# Tuning a minibinder against the strand face of a CobW C-terminal domain

The surface covered by this 88-residue minibinder was made mostly of β-strands, with hydrophobic, polar and charged side chains exposed along them and a few loop residues nearby. The target was a CobW C-terminal domain-containing protein from Rotaria. Nothing here was measured experimentally: all structures and binding effects were computational predictions.

Target sequence: MDIKYITLNSITIELVGEFDFDELDQLIIQILWNEQNTTQEIVRMKGVLCLRNEATYRILQAVGQMYEFISTNENHYDNLRNCFVVIGSNLNQDILIEQFRKCIK

Starting binder sequence: MKELKELIEKNRKAIKALADIFGFDSDDEEDVEDFILFVLDNGEAGDFYLEEDDMFEPILKEHGVTKEKAKEIGKKLFKIAKEYKKSQ

Predicted starting complex, target first:
Amino acid sequence: MDIKYITLNSITIELVGEFDFDELDQLIIQILWNEQNTTQEIVRMKGVLCLRNEATYRILQAVGQMYEFISTNENHYDNLRNCFVVIGSNLNQDILIEQFRKCIK
Amino acid sequence: MKELKELIEKNRKAIKALADIFGFDSDDEEDVEDFILFVLDNGEAGDFYLEEDDMFEPILKEHGVTKEKAKEIGKKLFKIAKEYKKSQ
């Protein structure tokens, strides 16, 4: 019922490349804690992503302000595609894409 | 909603896998129900993932669900949600 009182939507972010972990980790903190005081509120996030120097995918899972990066046994074989599902309110897909892209090396 | 209830009961692994893909806790039955409520409110959101990309295959494997089965069940689920939304 709480979801029904908050207008939520979902967006997908797809990017090619490998993330720098420290930069991505800082970005996730920044957007989940709304450090720039925007109207955007992220409620949930799930991602399958590639980190530099790792041959297997990582999973990002976030609920509210809590998140974790989970190791997988799934080799990406240099298929460096990344996908994130973001659920929240007042989401700006273009801004989020550019923020994530800045963490790709 | 008899159709929705039967779909969920007969395809629990696929429903849990889809919930997991959308960031819901698939081990928590109440959170899986919240996923269903989210889908009913946002019936068009899930079609995007199932039609264009198999990037979530690692998650599907974790749940023991094939990409083909997840697509089949997801399409049925979101079709029901679209019909529900139109009746609003």
């Amino acid at each position: 019922m709480d979801i029904k009182y908050i207008t939520l939507n979902s967006i997908t972010i797809e990017l090619v490349g490998e993330f720098d972990f420290d930069e991505l980790d800082q970005l996730i903190i920044q957007i989940l804690w709304n450090e720039q005081n925007t109207t955007q509120e992220i409620v949930r996030m799930k991602g399958v992503l590639c980190l530099r120097n790792e041959a297997t995918y990582r999973i990002l899972q976030a609920v509210g302000q809590m998140y974790e990066f989970i190791s997988t046994n799934e080799n990406h074989y240099d298929n460096l595609r990344n996908c994130f599902v973001v659920i929240g309110s007042n989401l700006n897909q273009d801004i989020l894409i550019e923020q994530f892209r800045k963490c790709i090396k | 909603m008899k159709e929705l209830k039967e779909l969920i009961e007969k395809n629990r692994k696929a429903i849990k896998a889809l919930a997991d893909i959308f960031g819901f806790d698939s081990d928590d039955e109440e959170d899986v129900e919240d996923f269903i409520l989210f889908v009913l409110d946002n019936g068009e959101a899930g079609d995007f993932y199932l039609e264009e990309d198999d990037m979530f295959e690692p998650i599907l494997k974790e749940h023991g669900v094939t990409k083909e089965k997840a697509k089949e069940i997801g399409k049925k689920l979101f079709k029901i949600a679209k019909e529900y939304k139109k009746s609003q």

Each round compared one variant with the baseline, meaning the best design up to that point.

## Round 1: F38Y

Grafting F38Y onto the baseline left its predicted grip about the same. In binder helix 3, Phe38 rested against target Ile87. Tyrosine kept that contact and added a hydrogen bond to target Ser10. The bond brought no clear benefit, perhaps because it only replaced bonds to water, and Phe38 stayed.

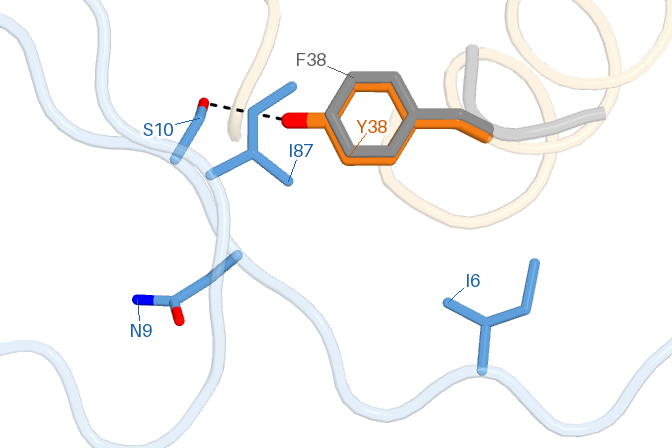
F38Y, with the old side chain gray, the new one orange, and target Ile6, Asn9, Ser10 and Ile87 blue. Dashes in these pictures mark polar contacts in a single prediction; only those that persist from model to model count as bonds in the text.

## Round 2: M55V

Variant M55V was predicted to be affinity-lowering. Met55, in binder helix 4, lay against target Val48, Tyr57, Arg81 and Cys83. The valine variant could not be placed reliably on the target, so its contacts were unknown. A short, branched side chain probably could not match methionine's reach. Met55 was retained.

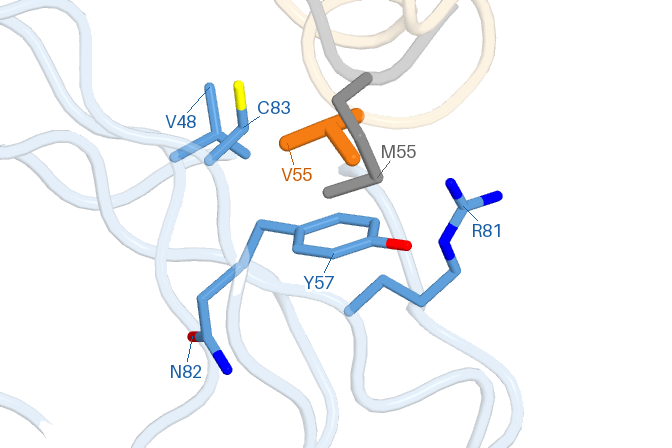
M55V beside target Val48, Tyr57, Arg81, Asn82 and Cys83.

## Round 3: G23A

The G23A variant's predicted affinity increased greatly. Gly23, in a binder loop, made a backbone hydrogen bond to target Arg44. Alanine preserved it and added packing against target Arg44 and Met45. The methyl group likely filled a small gap and may also have steadied the loop. G23A entered the baseline.

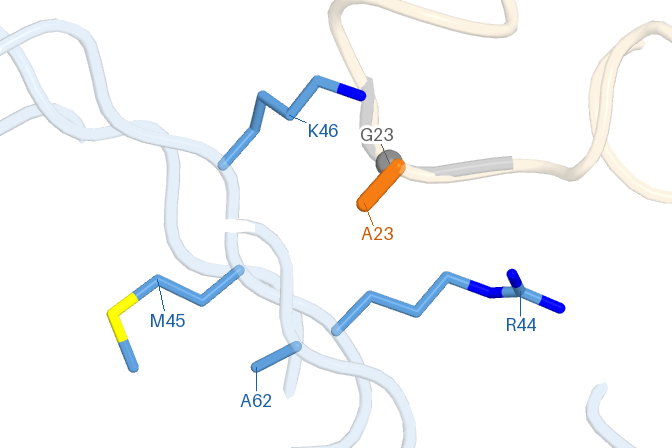
G23A with target Arg44, Met45, Lys46 and Ala62.

## Round 4: E52N

Incorporating E52N was predicted to boost affinity. Glu52, in binder helix 4, formed a salt bridge with target Arg81 but also pressed against the like-charged target Glu14. Asparagine hydrogen-bonded to both and touched target Cys83. A neutral amide can both donate and accept hydrogen bonds, which plausibly suited a spot between opposite charges. The edit was carried forward.

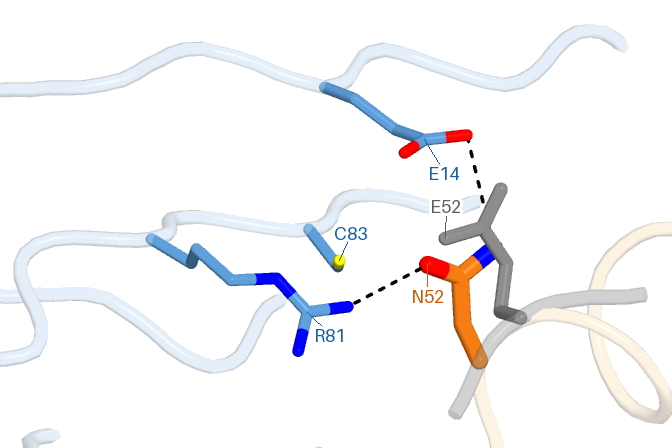
E52N among target Glu14, Arg81 and Cys83.

## Round 5: I59E

Adding I59E to the baseline loosened its modelled grip. The binder's Ile59, in helix 4, packed against target Lys46 and the target's own Ile59. Glutamate only grazed Lys46 and formed no salt bridge with it.

The pose also shifted. Binder Ile21 gained a backbone hydrogen bond to target Lys46, and binder Asn42 engaged target Asn9 and Ser10. However, binder Asp20 lost its salt bridge to Lys46, and binder Phe48 and Asn52 lost some packing. The losses apparently outweighed the gains, and the edit was dropped.

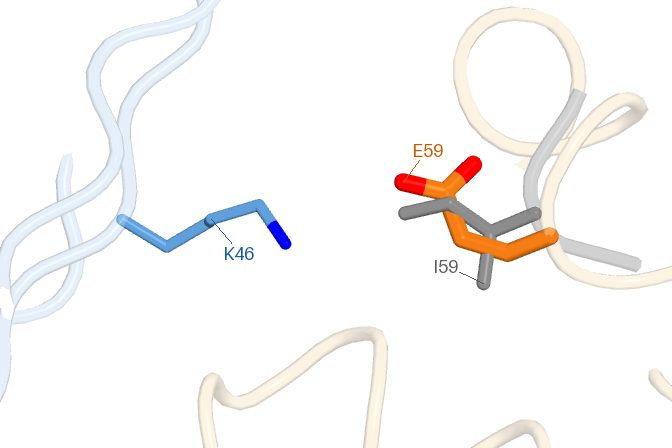
I59E near target Lys46, with the old binder laid onto the new pose.

## Round 6: F38N

Variant F38N came out as affinity-lowering in the predictions. The binder's Phe38 ring covered target Ile87, which the smaller, polar asparagine scarcely reached. Since tyrosine had been tolerated, the position seemed to need a side chain big enough to pack on that hydrophobic residue. Phe38 remained.

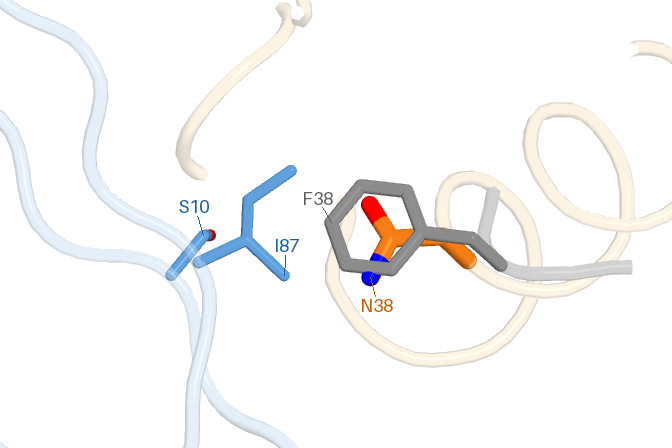
F38N facing target Ser10 and Ile87.

## Round 7: I8V

The I8V variant's computed affinity was essentially maintained. Position 8, in binder helix 1, made no lasting contact with the target as either isoleucine or valine, so trimming one carbon presumably mattered little to the interface. The baseline kept Ile8.

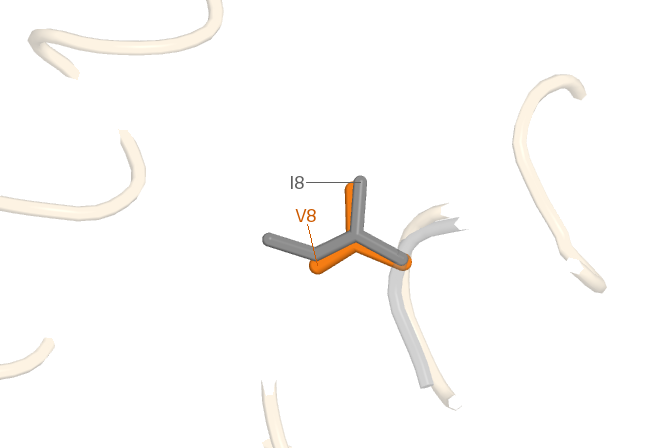
I8V, with no target residue near enough to be drawn.

## Round 8: F24Y

Incorporating F24Y was not expected to alter affinity appreciably. Phe24, in a binder loop, leaned on target Arg44, and tyrosine did the same. Aromatic rings often lie well against arginine, and the added hydroxyl appeared to make little difference. The edit was not adopted.

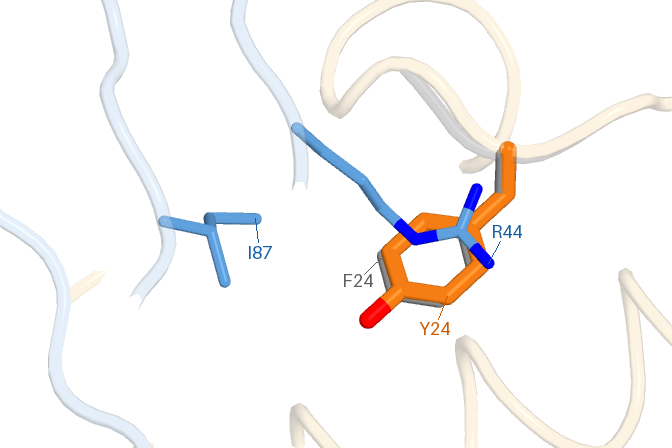
F24Y alongside target Arg44 and Ile87.

## Round 9: D20V

Grafting D20V onto the baseline sharply loosened its predicted grip. Asp20, in binder helix 2, held target Lys46 through both a backbone hydrogen bond and a salt bridge. Valine kept only the backbone bond, which pointed to the lost charge pair as a major cost. Asp20 stayed.

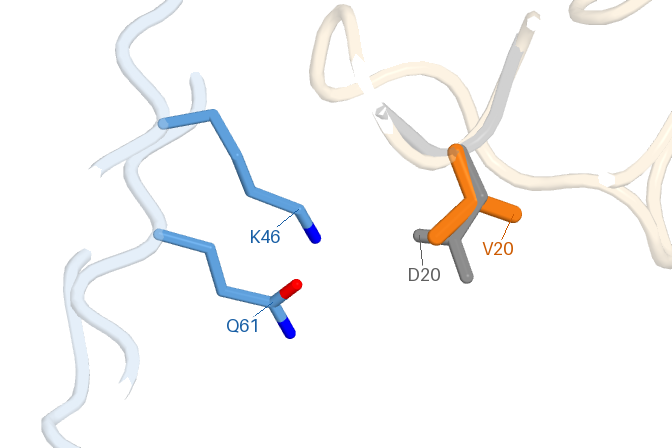
D20V next to target Lys46 and Gln61.

## Round 10: D20G

Variant D20G was computed to be affinity-lowering. Again the backbone bond to target Lys46 survived while the salt bridge disappeared. Elsewhere, binder Ile59 replaced binder Phe56 against target Val48. Both edits at position 20 suggested that the acid mattered, though the contacts did not clearly explain why valine cost more. The baseline was unchanged.

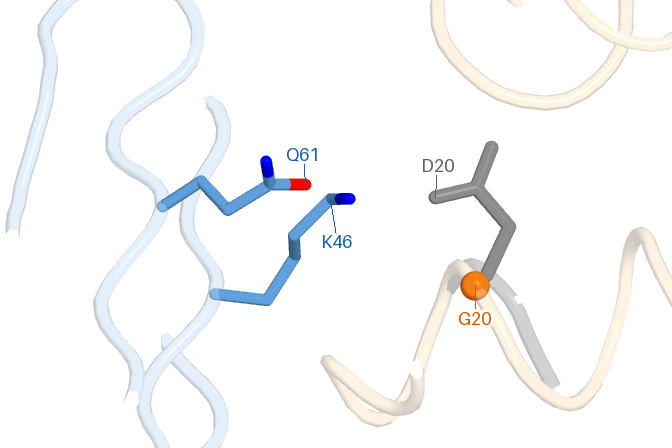
D20G next to target Lys46 and Gln61.

## Round 11: D54P

The D54P variant's predicted affinity decreased. Asp54, in binder helix 4, formed a salt bridge with target Arg81, whereas proline made no persistent contact. Proline also lacks a backbone NH and can distort a helix, so either effect could have contributed. Asp54 was kept.

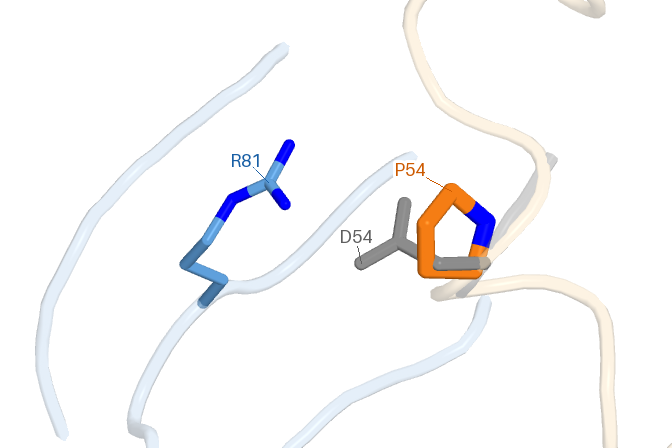
D54P near target Arg81.

## Round 12: F24M

Incorporating F24M was predicted to reduce affinity. Methionine in this binder loop still packed against target Arg44, as phenylalanine had, so the contacts alone did not explain the drop. Given the tolerance for tyrosine, a flat ring may have fitted better than a flexible chain. The edit was set aside.

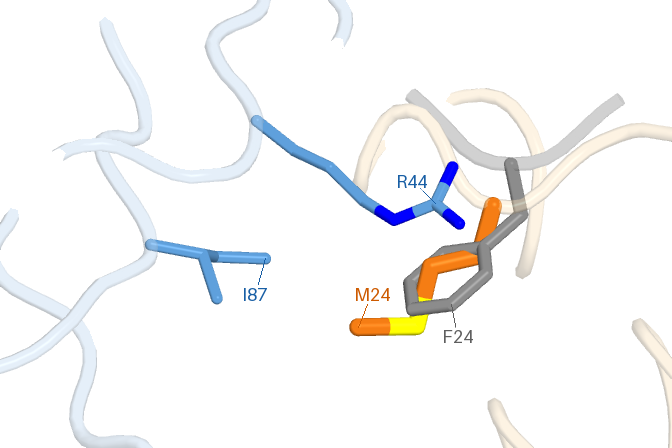
F24M alongside target Arg44 and Ile87.

## Round 13: D31Y

Putting D31Y on the baseline weakened its modelled hold on the target. Asp31, in binder helix 3, paired with target Arg44 in a salt bridge, while tyrosine merely brushed it. A ring suited that arginine from binder position 24, but from position 31 a negative charge seemed more useful. Asp31 remained.

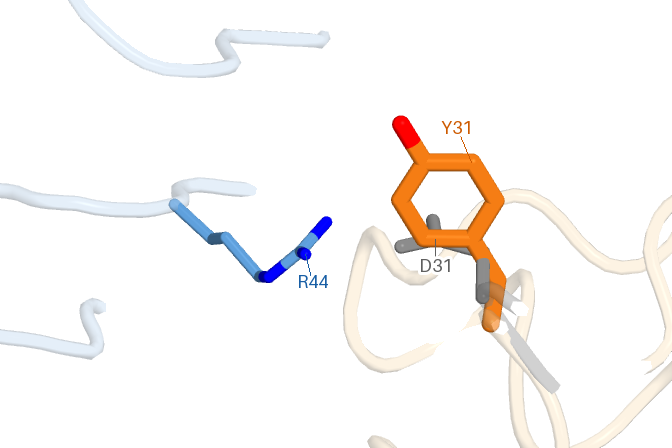
D31Y facing target Arg44.

## Round 14: Y49V

Variant Y49V was predicted to be affinity-enhancing. Tyr49, in binder helix 4, had contacted target Thr12 and Val85 in the starting design but had no stable target contact in this baseline. Valine made only glancing contact with Val85, while binder Phe24 gained packing against target Ile87. The benefit may therefore have been indirect, with less bulk letting the binder settle. Y49V joined the baseline.

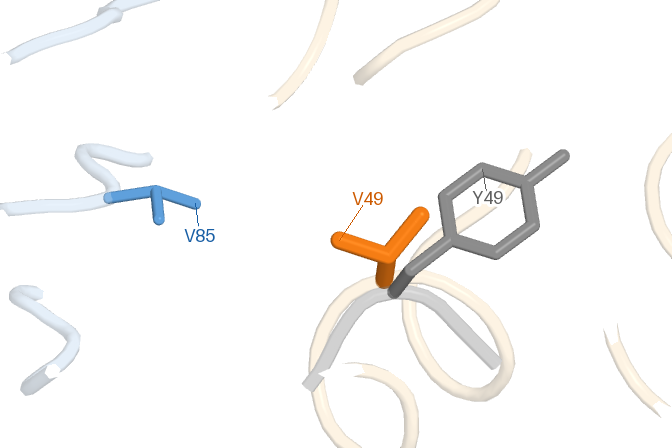
Y49V beside target Val85.

## Round 15: N42F

The N42F variant's computed affinity fell steeply. Asn42, in a binder loop, lightly touched target Leu8 and Asn9. Phenylalanine packed against Leu8, but binder Phe24 lost its contact with target Ile87. The ring may have gained local packing at the expense of the wider fit. Asn42 was retained.

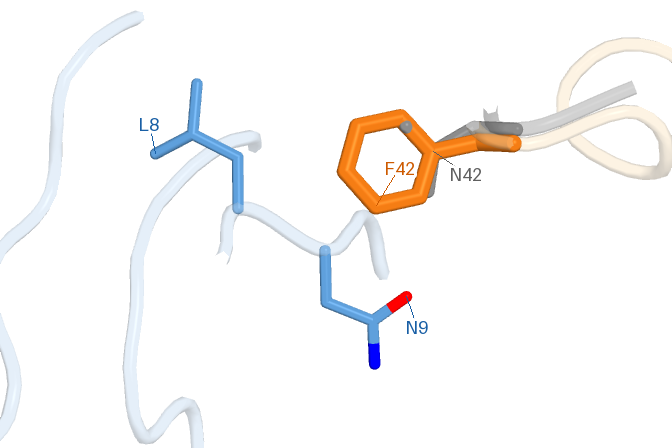
N42F with target Leu8 and Asn9.

## Round 16: I59W

Incorporating I59W was expected to reduce affinity severely. In binder helix 4, tryptophan kept isoleucine's contact with target Ile59 but exchanged target Lys46 for Val48. Binder Asn42 gained a hydrogen bond to the backbone of target Leu8. Meanwhile, binder Lys61 lost both packing and a salt bridge with target Glu74, and binder Phe24 came off target Ile87. The indole was probably too bulky to fit without disturbing other contacts, and the edit was rejected.

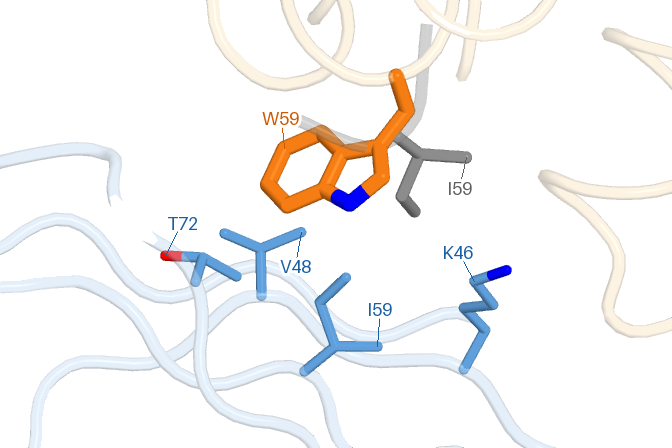
I59W among target Lys46, Val48, Ile59 and Thr72.

## Round 17: D25Y

Grafting D25Y onto the baseline left its predicted grip roughly unchanged. Asp25, in a binder loop, just skimmed target Arg44. Tyrosine packed against target Val63, but binder Ala23 lost packing with target Lys46. Gain and loss may have cancelled, and Asp25 stayed.

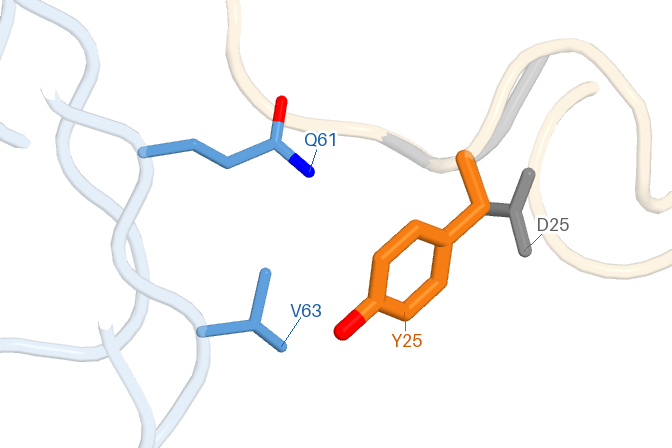
D25Y near target Gln61 and Val63.

## Round 18: F48K

Variant F48K was modelled as affinity-enhancing. Phe48, in binder helix 4, lay against target Thr12, Glu14, Cys83 and Val85. Lysine kept the Thr12 packing and formed a salt bridge with Glu14, while binder Asn52 gained a hydrogen bond and packing with the same glutamate. Matching that charge was apparently worth more than the ring's broader contact. F48K was carried forward.

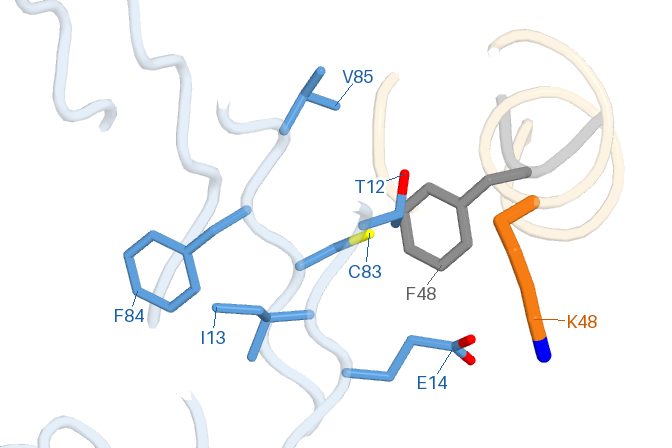
F48K with target residues including Thr12, Glu14, Cys83 and Val85.

## Round 19: F24D

The F24D variant's predicted affinity dropped sharply. The binder's loop residue Phe24 packed against target Arg44 and Ile87, and with aspartate no trustworthy bound arrangement emerged. An acid near arginine might look attractive, but the edits at this position together suggested a need for an aromatic ring. Phe24 was kept.

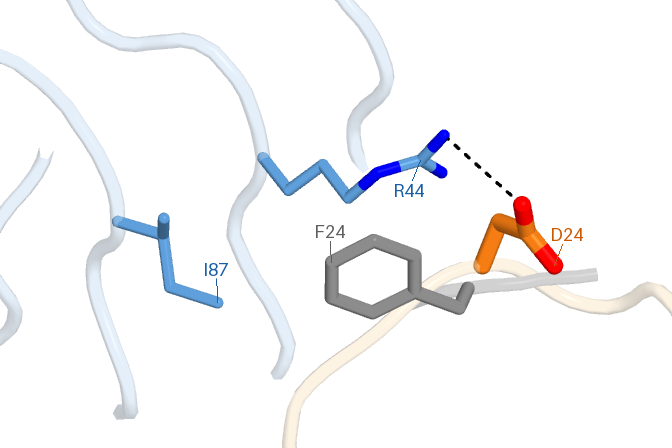
F24D alongside target Arg44 and Ile87.

## The best design and what this target wants

The best design in the series was G23A+F48K+Y49V+E52N. It was predicted to bind far better than the start, and its interface was modelled with confidence.

Final binder sequence: MKELKELIEKNRKAIKALADIFAFDSDDEEDVEDFILFVLDNGEAGDKVLENDDMFEPILKEHGVTKEKAKEIGKKLFKIAKEYKKSQ

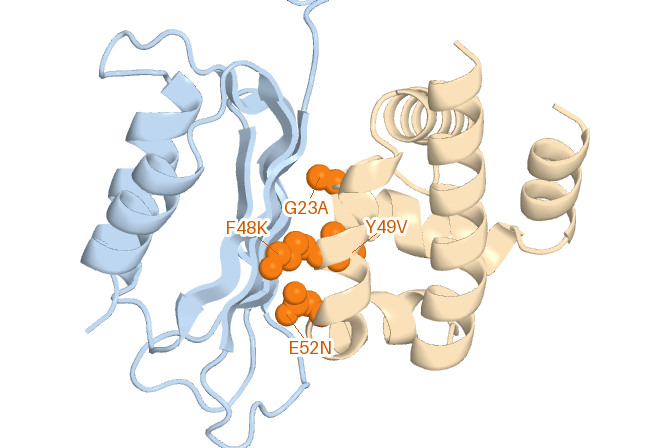
The whole final complex, with the target pale blue, the binder pale orange and the side chains that differ from the start as orange spheres.

The predictions favored a binder that covered the target's hydrophobic strand residues. Binder Phe22, Phe24 and Phe38 gathered around target Ile87, while binder Met55 and Phe56 covered target Val48 and Cys83. Among the side chains tried, the preferences were for an aromatic ring at binder positions 24 and 38, methionine at 55 and isoleucine at 59. Alanine outranked glycine at 23, and valine outranked tyrosine at 49. Phe22 and Phe56 were never varied, so their roles rested on modelled contacts alone.

Around that packing, the predictions favored matched charges: binder Asp20 with target Lys46, Asp31 with target Arg44, Asp54 with target Arg81 and Lys48 with target Glu14. The unedited binder Lys61 paired likewise with target Glu74. At binder position 52, between target Glu14 and Arg81, a neutral amide was preferred to an acid.

The predictions argued against removing the acids at binder positions 20, 31 and 54, giving up the rings at 24 and 38, shortening Met55, placing an acid at 59, or adding a bulky aromatic at 42 or 59. A new contact was no guarantee of higher predicted affinity, especially when established contacts were lost elsewhere.